The target is a PepSY domain-containing protein from Rhodobacterales. The site on it runs from the end of a helix across a loop to a neighbouring strand, mixing hydrophobic side chains with acidic ones.

Target sequence: MTRAIALIAAVLAGPALADDDCFVPMADWHPRAAVAEMAQDQGWTVRRIKIDDGCYEIKGRDQTGRRVEVKLHPGTLEVIEIEYDEEDDDD

Starting binder, a 118-residue nanobody: QVQLVESGGGLVQAGGSLRLSCAASRSNLRFYIMGWYRQAPGKQRELVADITRDGSTNYADSVKGRFTIARDNAKNTAYLQMNSLKPEDTAVYYCNAGPVRDRGAGLWGQGTQVTVSS

Predicted complex (target, then binder):
Amino acid sequence: MTRAIALIAAVLAGPALADDDCFVPMADWHPRAAVAEMAQDQGWTVRRIKIDDGCYEIKGRDQTGRRVEVKLHPGTLEVIEIEYDEEDDDD
Amino acid sequence: QVQLVESGGGLVQAGGSLRLSCAASRSNLRFYIMGWYRQAPGKQRELVADITRDGSTNYADSVKGRFTIARDNAKNTAYLQMNSLKPEDTAVYYCNAGPVRDRGAGLWGQGTQVTVSS
């Protein structure tokens, strides 16, 4: 009888979703309250903070009142992306 | 509405140096990639240098070795040290605080004139 061959599952994670932008260990995440504080300091009005693509995403208005979606790195709060919406969107 | 304010521009002879500064009144610049752009009359605005949050820098070939970008997050300020200036460096210089993905979006200043005479 041949010995059973152990299948070695690759520990390497498969490819992340094509649009994942942040890969930050949970221990390194800033709390949601810090995201809200950062947004306030930038003059943004926050409607919603959510997690998308492994990043924080702020939906709200910028300091001029224009609707905006801002993607933030959860470990540093660095601005990854800014998008302006012409209509109010739900998540 | 003014988001970023550049300073330190002026008239300088070829071979001289200038240091440009960029500050913000309402935004914490540490969350952005900081960049310097320039536009000469009749030309498109071009990237001169940028610096990431972690301090990685990128320079246009035409300024490499002569210009140095830096940031001081404690002072909420970015800098461009310009050495060995040439008449070709004459332009309006603009500071930008941009997102990682779309460097040219985000916050802009109104610009500062740099004129290099022979």

Residues are numbered sequentially along each chain, not by an antibody scheme. All structures and binding effects here were computed, not measured.

In the starting model, the binder's CDR1 loop placed F31 against the target's M38 and L77, and Y32 against its V79. R53 in CDR2 rested on target T76 and E78. In CDR3, P99, V100 and R101 ran alongside the target's V79 to I82, with V100 and R101 making backbone hydrogen bonds.

The first variant combined S27Y and F31I in CDR1 with L107M in CDR3, and its predicted binding was weaker. S27 had only grazed the target's Q42, and L107 had no steady partner. F31 had been more involved, touching target M38 and L77 and hydrogen-bonding to the V79 backbone. Isoleucine may cover that patch less well than a flat ring, but the variant could not be placed reliably, so its contacts are unknown.

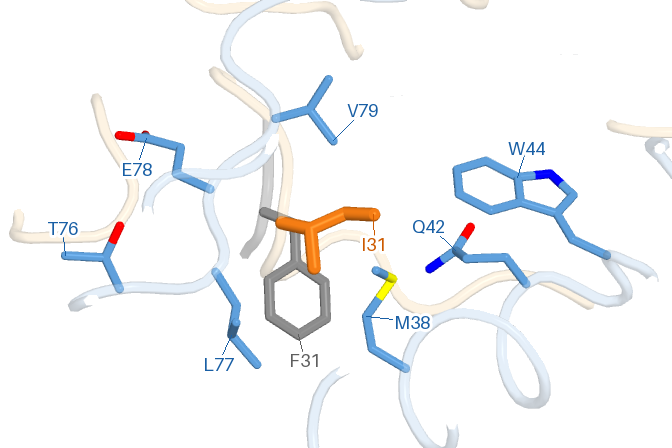
F31I near target M38, L77 and V79, with the old side chain in gray, the new one in orange and target residues in blue. Each close-up shows one of several predicted models, with close polar atoms joined by dashes; the text follows the consensus of the predictions, so the two can differ.

R53K in CDR2 and P99W in CDR3 were together predicted to diminish binding sharply. Lysine kept the positive charge that had sat beside the target's E78, whereas tryptophan put a large ring system where a compact proline had met target V79, E81 and I82. Crowding is a plausible cause, though no dependable pose emerged to show it.

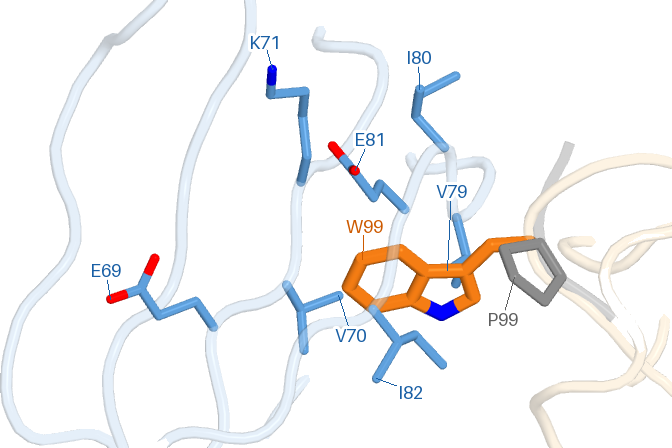
P99W near target V79, E81 and I82, overlaid on the earlier design's pose.

With F31D and Y32P, the nanobody was predicted to bind far worse. Both aromatic rings vanished from this part of CDR1. Aspartate brought a charge to the spot facing the target's hydrophobic M38 and L77, and proline restricted the backbone where tyrosine had touched target V79. Either could have contributed, and the binding mode was left uncertain.

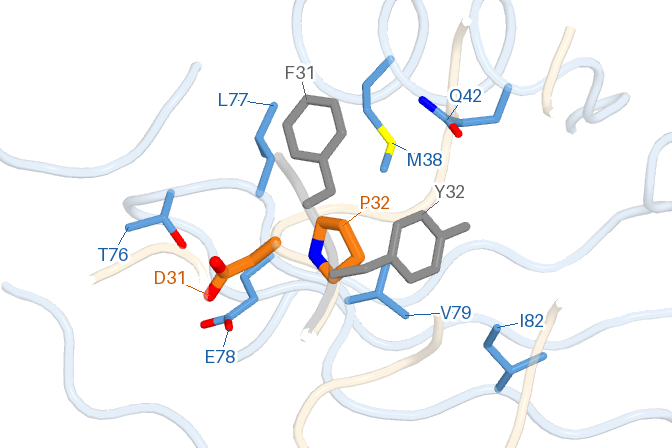
F31D and Y32P near target M38, L77 and V79, overlaid on the earlier design's pose.

Three leucine substitutions, R26L, F31L and V100L, gave much weaker predicted binding. R26 in CDR1 had only brushed the target's D41 and Q42, while F31 and V100 had both been bonded to its backbone. Leucine kept those two positions hydrophobic, so shape may matter as well as oiliness. Without a trustworthy pose, the three effects could not be separated.

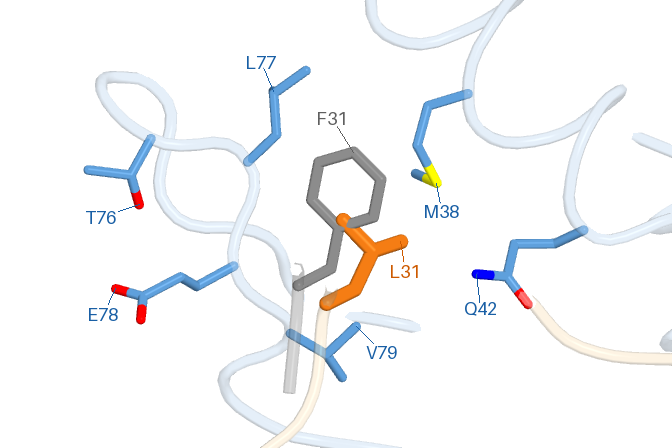
F31L near target M38, L77 and V79.

Pairing F31D with P99E was predicted to diminish binding greatly. The model settled on no clear arrangement, but the chemistry suggests a reason. Both changes put negative charge against hydrophobic target residues, M38 and L77 for the first and V79 and I82 for the second, with the acidic E78 and E81 close by.

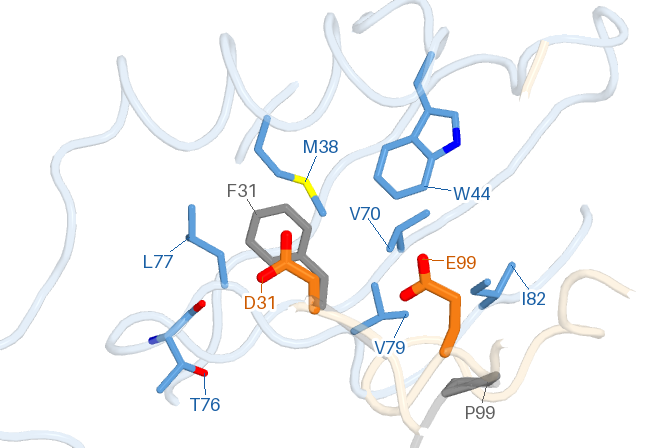
F31D and P99E near target M38, L77, V79 and I82, overlaid on the earlier design's pose.

N28I, R53S and P99L, one change in each CDR, were predicted to boost binding. Asparagine at 28 had hardly reached the target's Q42, but isoleucine lay against both D41 and Q42 at the end of the helix, and the binder's Y32 now met Q42 too. Serine at 53 gave up contact with target T76 and hydrogen-bonded to E78. Leucine at 99 kept proline's partners, target V79, E81 and I82. All three changes were carried forward in the best design so far.

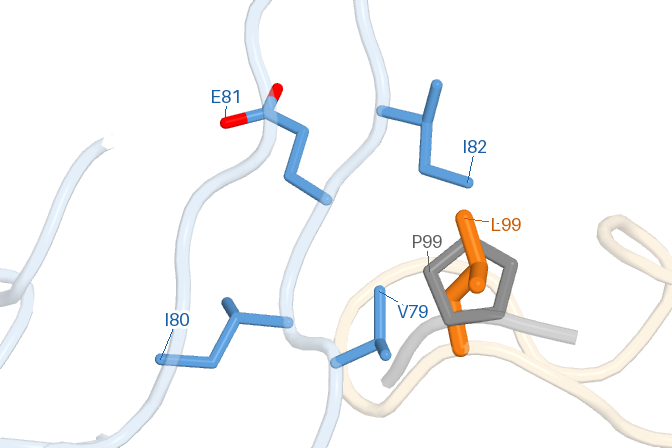
P99L beside target V79, E81 and I82.

Against that new baseline, I28N with Y32F made predicted binding much weaker. The first change undid the isoleucine that had leaned on the target's D41 and Q42. The second removed the hydroxyl of Y32, which had been hydrogen-bonding to that same Q42. Loosening both holds on the helix may be why the variant had no convincing placement.

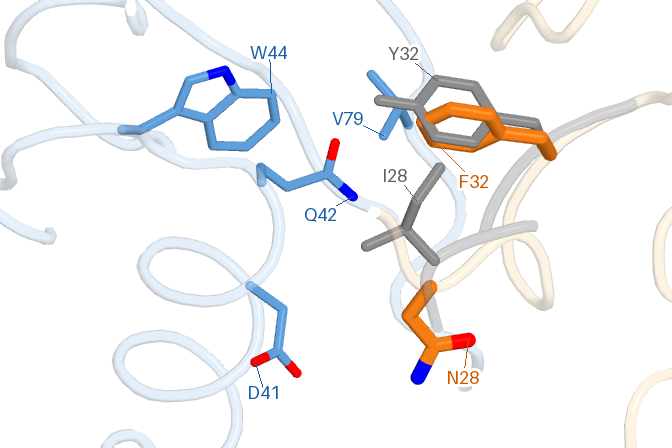
Y32F and I28N near target D41, Q42 and V79, overlaid on the earlier design's pose.

A variant carrying L99W and R101H in CDR3 was predicted to bind far worse, and its pose was unreliable. R101 had formed salt bridges with the target's D21 and E81, despite the like charge of K71 nearby. Histidine is shorter and mostly neutral, so it probably could not replace them. Tryptophan again added bulk at 99, where leucine had fitted against the target's strand.

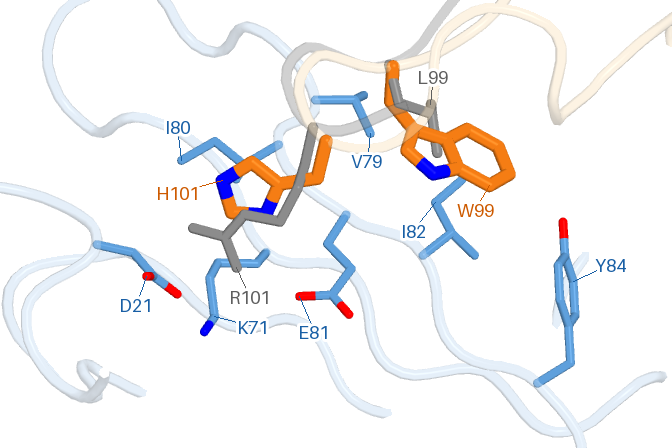
R101H and L99W near target D21, K71, E81 and I82.

S53R and L99P restored two starting residues, and predicted binding was stronger. Arginine traded serine's hydrogen bond for contact with both target T76 and E78, while proline touched the same residues as leucine had. Elsewhere, the binder's R26 gained a salt bridge to target D41, and its Q1 a hydrogen bond to the backbone of target Q63. This became the best design so far. It differed from the start only by N28I, which points to the isoleucine as the source of the earlier gain.

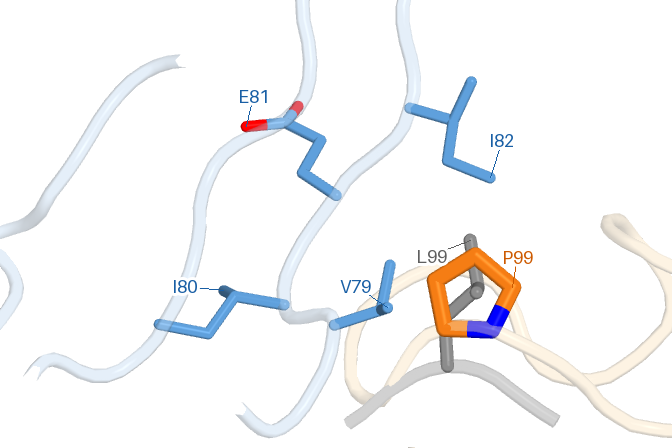
L99P beside target V79, E81 and I82.

Combining I28S, V100P and G104R was predicted to diminish binding severely. Serine at 28 lost the target's D41 and only skimmed Q42. Proline at 100 still touched target I80, but valine's backbone hydrogen bonds to V79 and I80 were gone, as might be expected of a residue with no amide hydrogen. Position 104 in CDR3 had no steady partner before or after. The binder's Q1 and V2 also let go of target Q63 and Q42, and new contacts from its P99 and A105, to target I80 and Y84, apparently did not compensate.

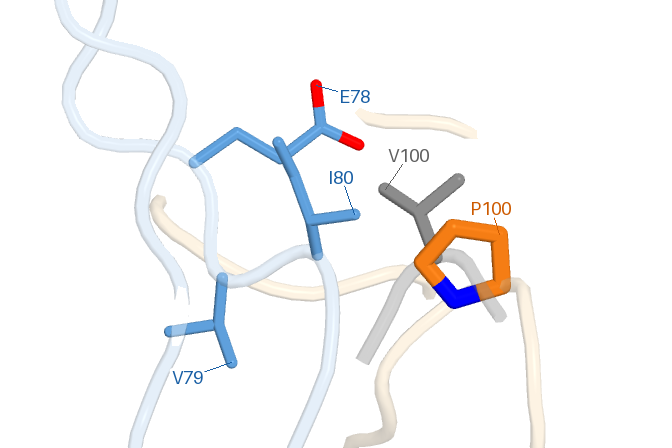
V100P beside target E78, V79 and I80.

Predicted binding was also much weaker with Y32N and V100G. Asparagine can hydrogen-bond, but it lacks the reach and the ring with which tyrosine had spanned the target's Q42 and V79. Glycine removed the side chain that had rested on target I80 and may have made CDR3 floppier. These remain inferences, since the complex could not be modelled with confidence.

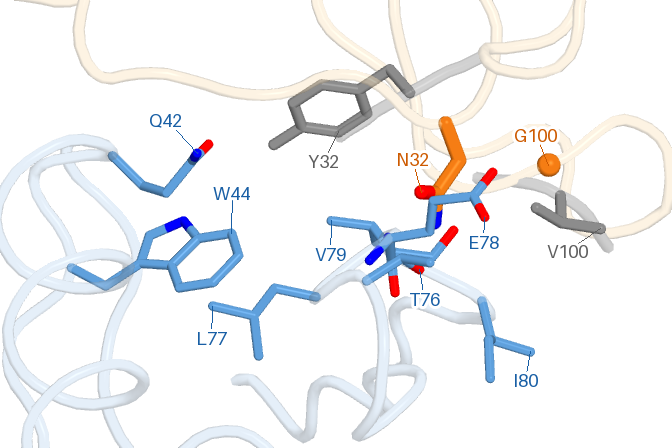
Y32N and V100G near target Q42, V79 and I80, overlaid on the earlier design's pose.

When V100G was paired with I28S instead, the design was again predicted to bind far worse. Each change stripped out a branched hydrophobic side chain, one from the target's D41 and Q42 and the other from its I80. No firm pose was found, perhaps because two separate parts of the interface were thinned at once.

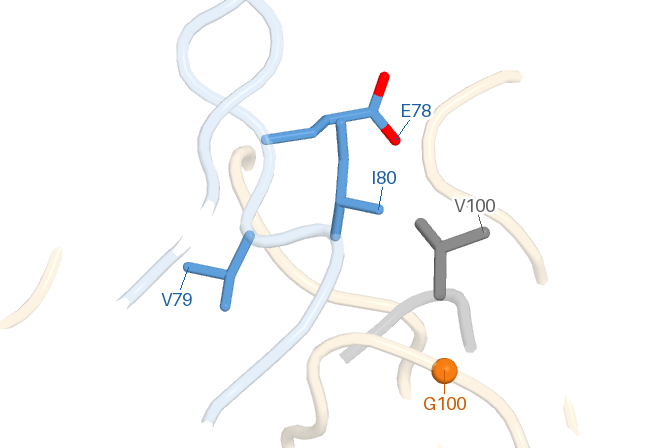
V100G near target E78, V79 and I80, overlaid on the earlier design's pose.

The CDR3 changes V100T, R101Y and L107F led to a large drop in predicted binding. Threonine kept valine's shape but brought a polar hydroxyl near the target's I80. Tyrosine could not reproduce arginine's salt bridge to target D21, and phenylalanine enlarged a residue that had only grazed target Q63. Losing the charge is a reasonable suspect, although the uncertain structure could not confirm it.

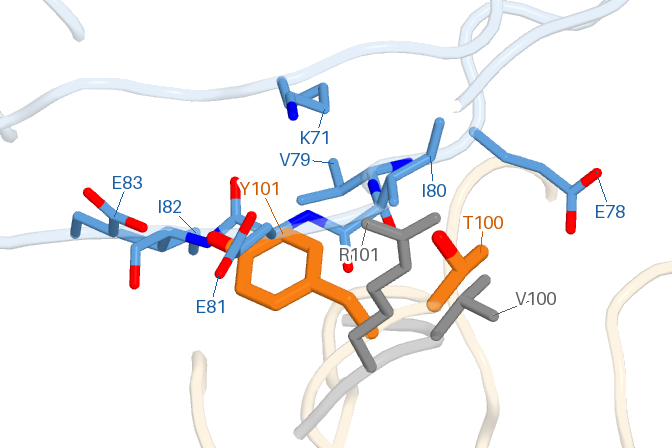
R101Y and V100T near target K71, I80 and E81, overlaid on the earlier design's pose.

F31L and Y32I were predicted to diminish binding heavily, leaving no well-defined complex. Both positions stayed hydrophobic, but they lost the rings that had covered the target's M38, L77 and V79, along with the hydroxyl bonded to its Q42. This again suggests that hydrophobicity alone is not enough here.

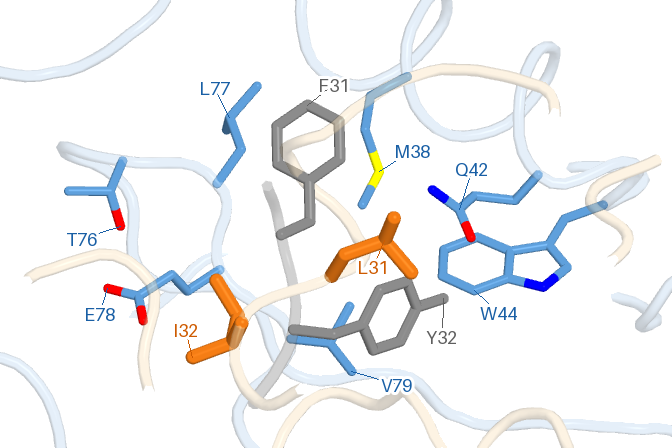
Y32I and F31L near target M38, Q42, L77 and V79, overlaid on the earlier design's pose.

For I28P with L107S, predicted binding was far weaker. Proline lost the target's D41 and made only slight contact with Q42, and serine at 107 lost leucine's faint touch on target Q63. The nanobody shifted: its Q1 left target Q63 and its V2 left Q42, while its Q1 and S27 formed new hydrogen bonds with Q42. Those bonds seem to have been a poor substitute for the earlier fit.

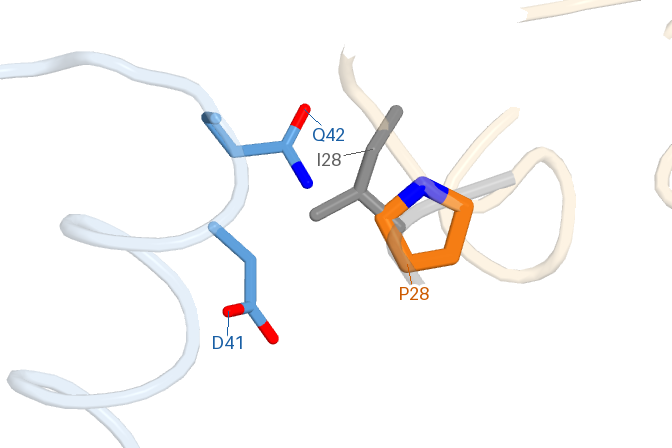
I28P beside target D41 and Q42.

Introducing I28F, F31Y and G106I gave a design predicted to bind much worse. Phenylalanine was bulkier than the isoleucine beside the target's D41 and Q42, and tyrosine added a hydroxyl near its hydrophobic M38 and L77. In CDR3, isoleucine replaced a glycine that had just reached target I82. Any of these might crowd the interface, but there was no credible pose to tell which.

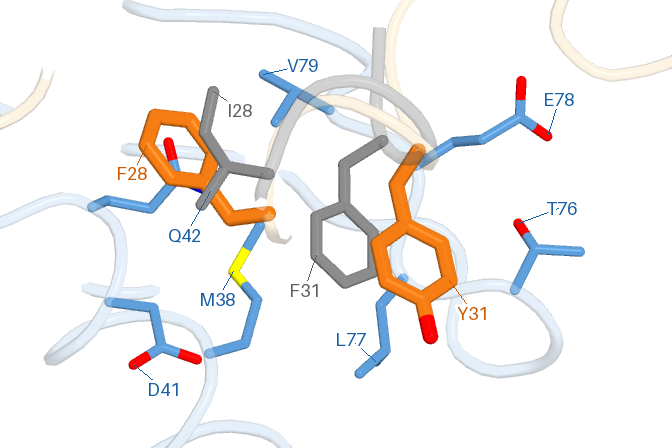
F31Y and I28F near target M38, D41, Q42 and L77, overlaid on the earlier design's pose.

I28N together with D102S was predicted to diminish binding substantially. Residue 28 no longer lay against the target's D41 and Q42, making instead a hydrogen bond to Q42 that involved the backbone. In CDR3, serine at 102 lightly touched target E81 and I82, where aspartate had had no steady contact. The pose moved, the binder's S27 bonded to target Q63, and its Q1 and V2 lost their hold on Q63 and Q42. As with serine and proline at 28, losing the isoleucine coincided with losing those N-terminal contacts.

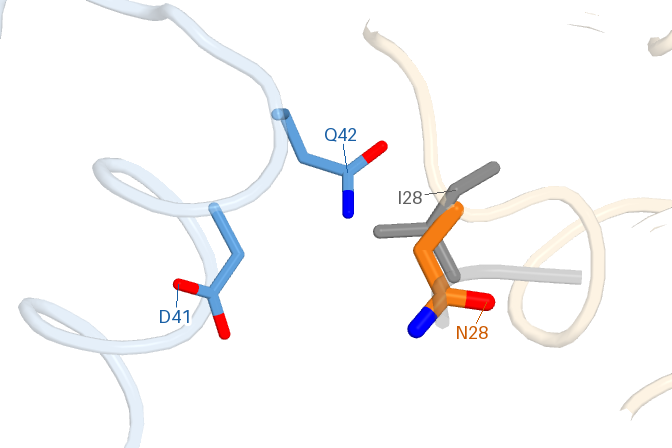
I28N beside target D41 and Q42.

The best design overall was the starting nanobody with the single change N28I. It was predicted to bind far better than the start, with a confidently modelled interface.

Final sequence: QVQLVESGGGLVQAGGSLRLSCAASRSILRFYIMGWYRQAPGKQRELVADITRDGSTNYADSVKGRFTIARDNAKNTAYLQMNSLKPEDTAVYYCNAGPVRDRGAGLWGQGTQVTVSS

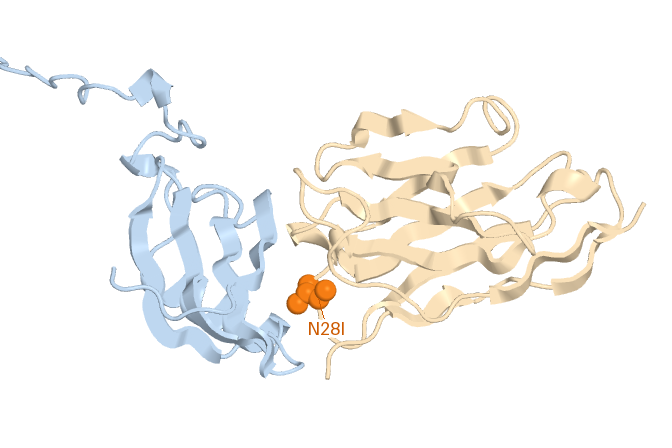
The whole final complex, with the target in pale blue, the binder in pale orange and the side chain that differs from the start as orange spheres.

The predictions favor a binder that holds the target's helix end and its V79 to I82 stretch together. At the helix, the best-supported choice is a medium-sized, branched hydrophobic side chain at binder position 28, set against target D41 and Q42. With isoleucine there, the final model also had R26 paired with target D41, Y32 hydrogen-bonded to Q42, and the framework residues Q1 and V2 engaging Q63.

The other preferences are less certain, because they come from changes made in combination. They point to phenylalanine at binder position 31 for target M38 and L77, and tyrosine at 32 to span target Q42 and V79. In CDR3, they favor a compact nonpolar residue at 99, valine at 100 with its backbone free to bond to target V79 and I80, and arginine at 101 to reach target D21. Arginine at 53 suits target T76 and E78, though serine there and leucine at 99 were tolerated together.

The predictions argue against acidic residues at binder positions 31 and 99, tryptophan at 99, glycine or proline at 100, and giving up the charge at 101 or the rings at 31 and 32. At 28, they discourage small or polar residues and proline, even when the variant picks up new hydrogen bonds elsewhere.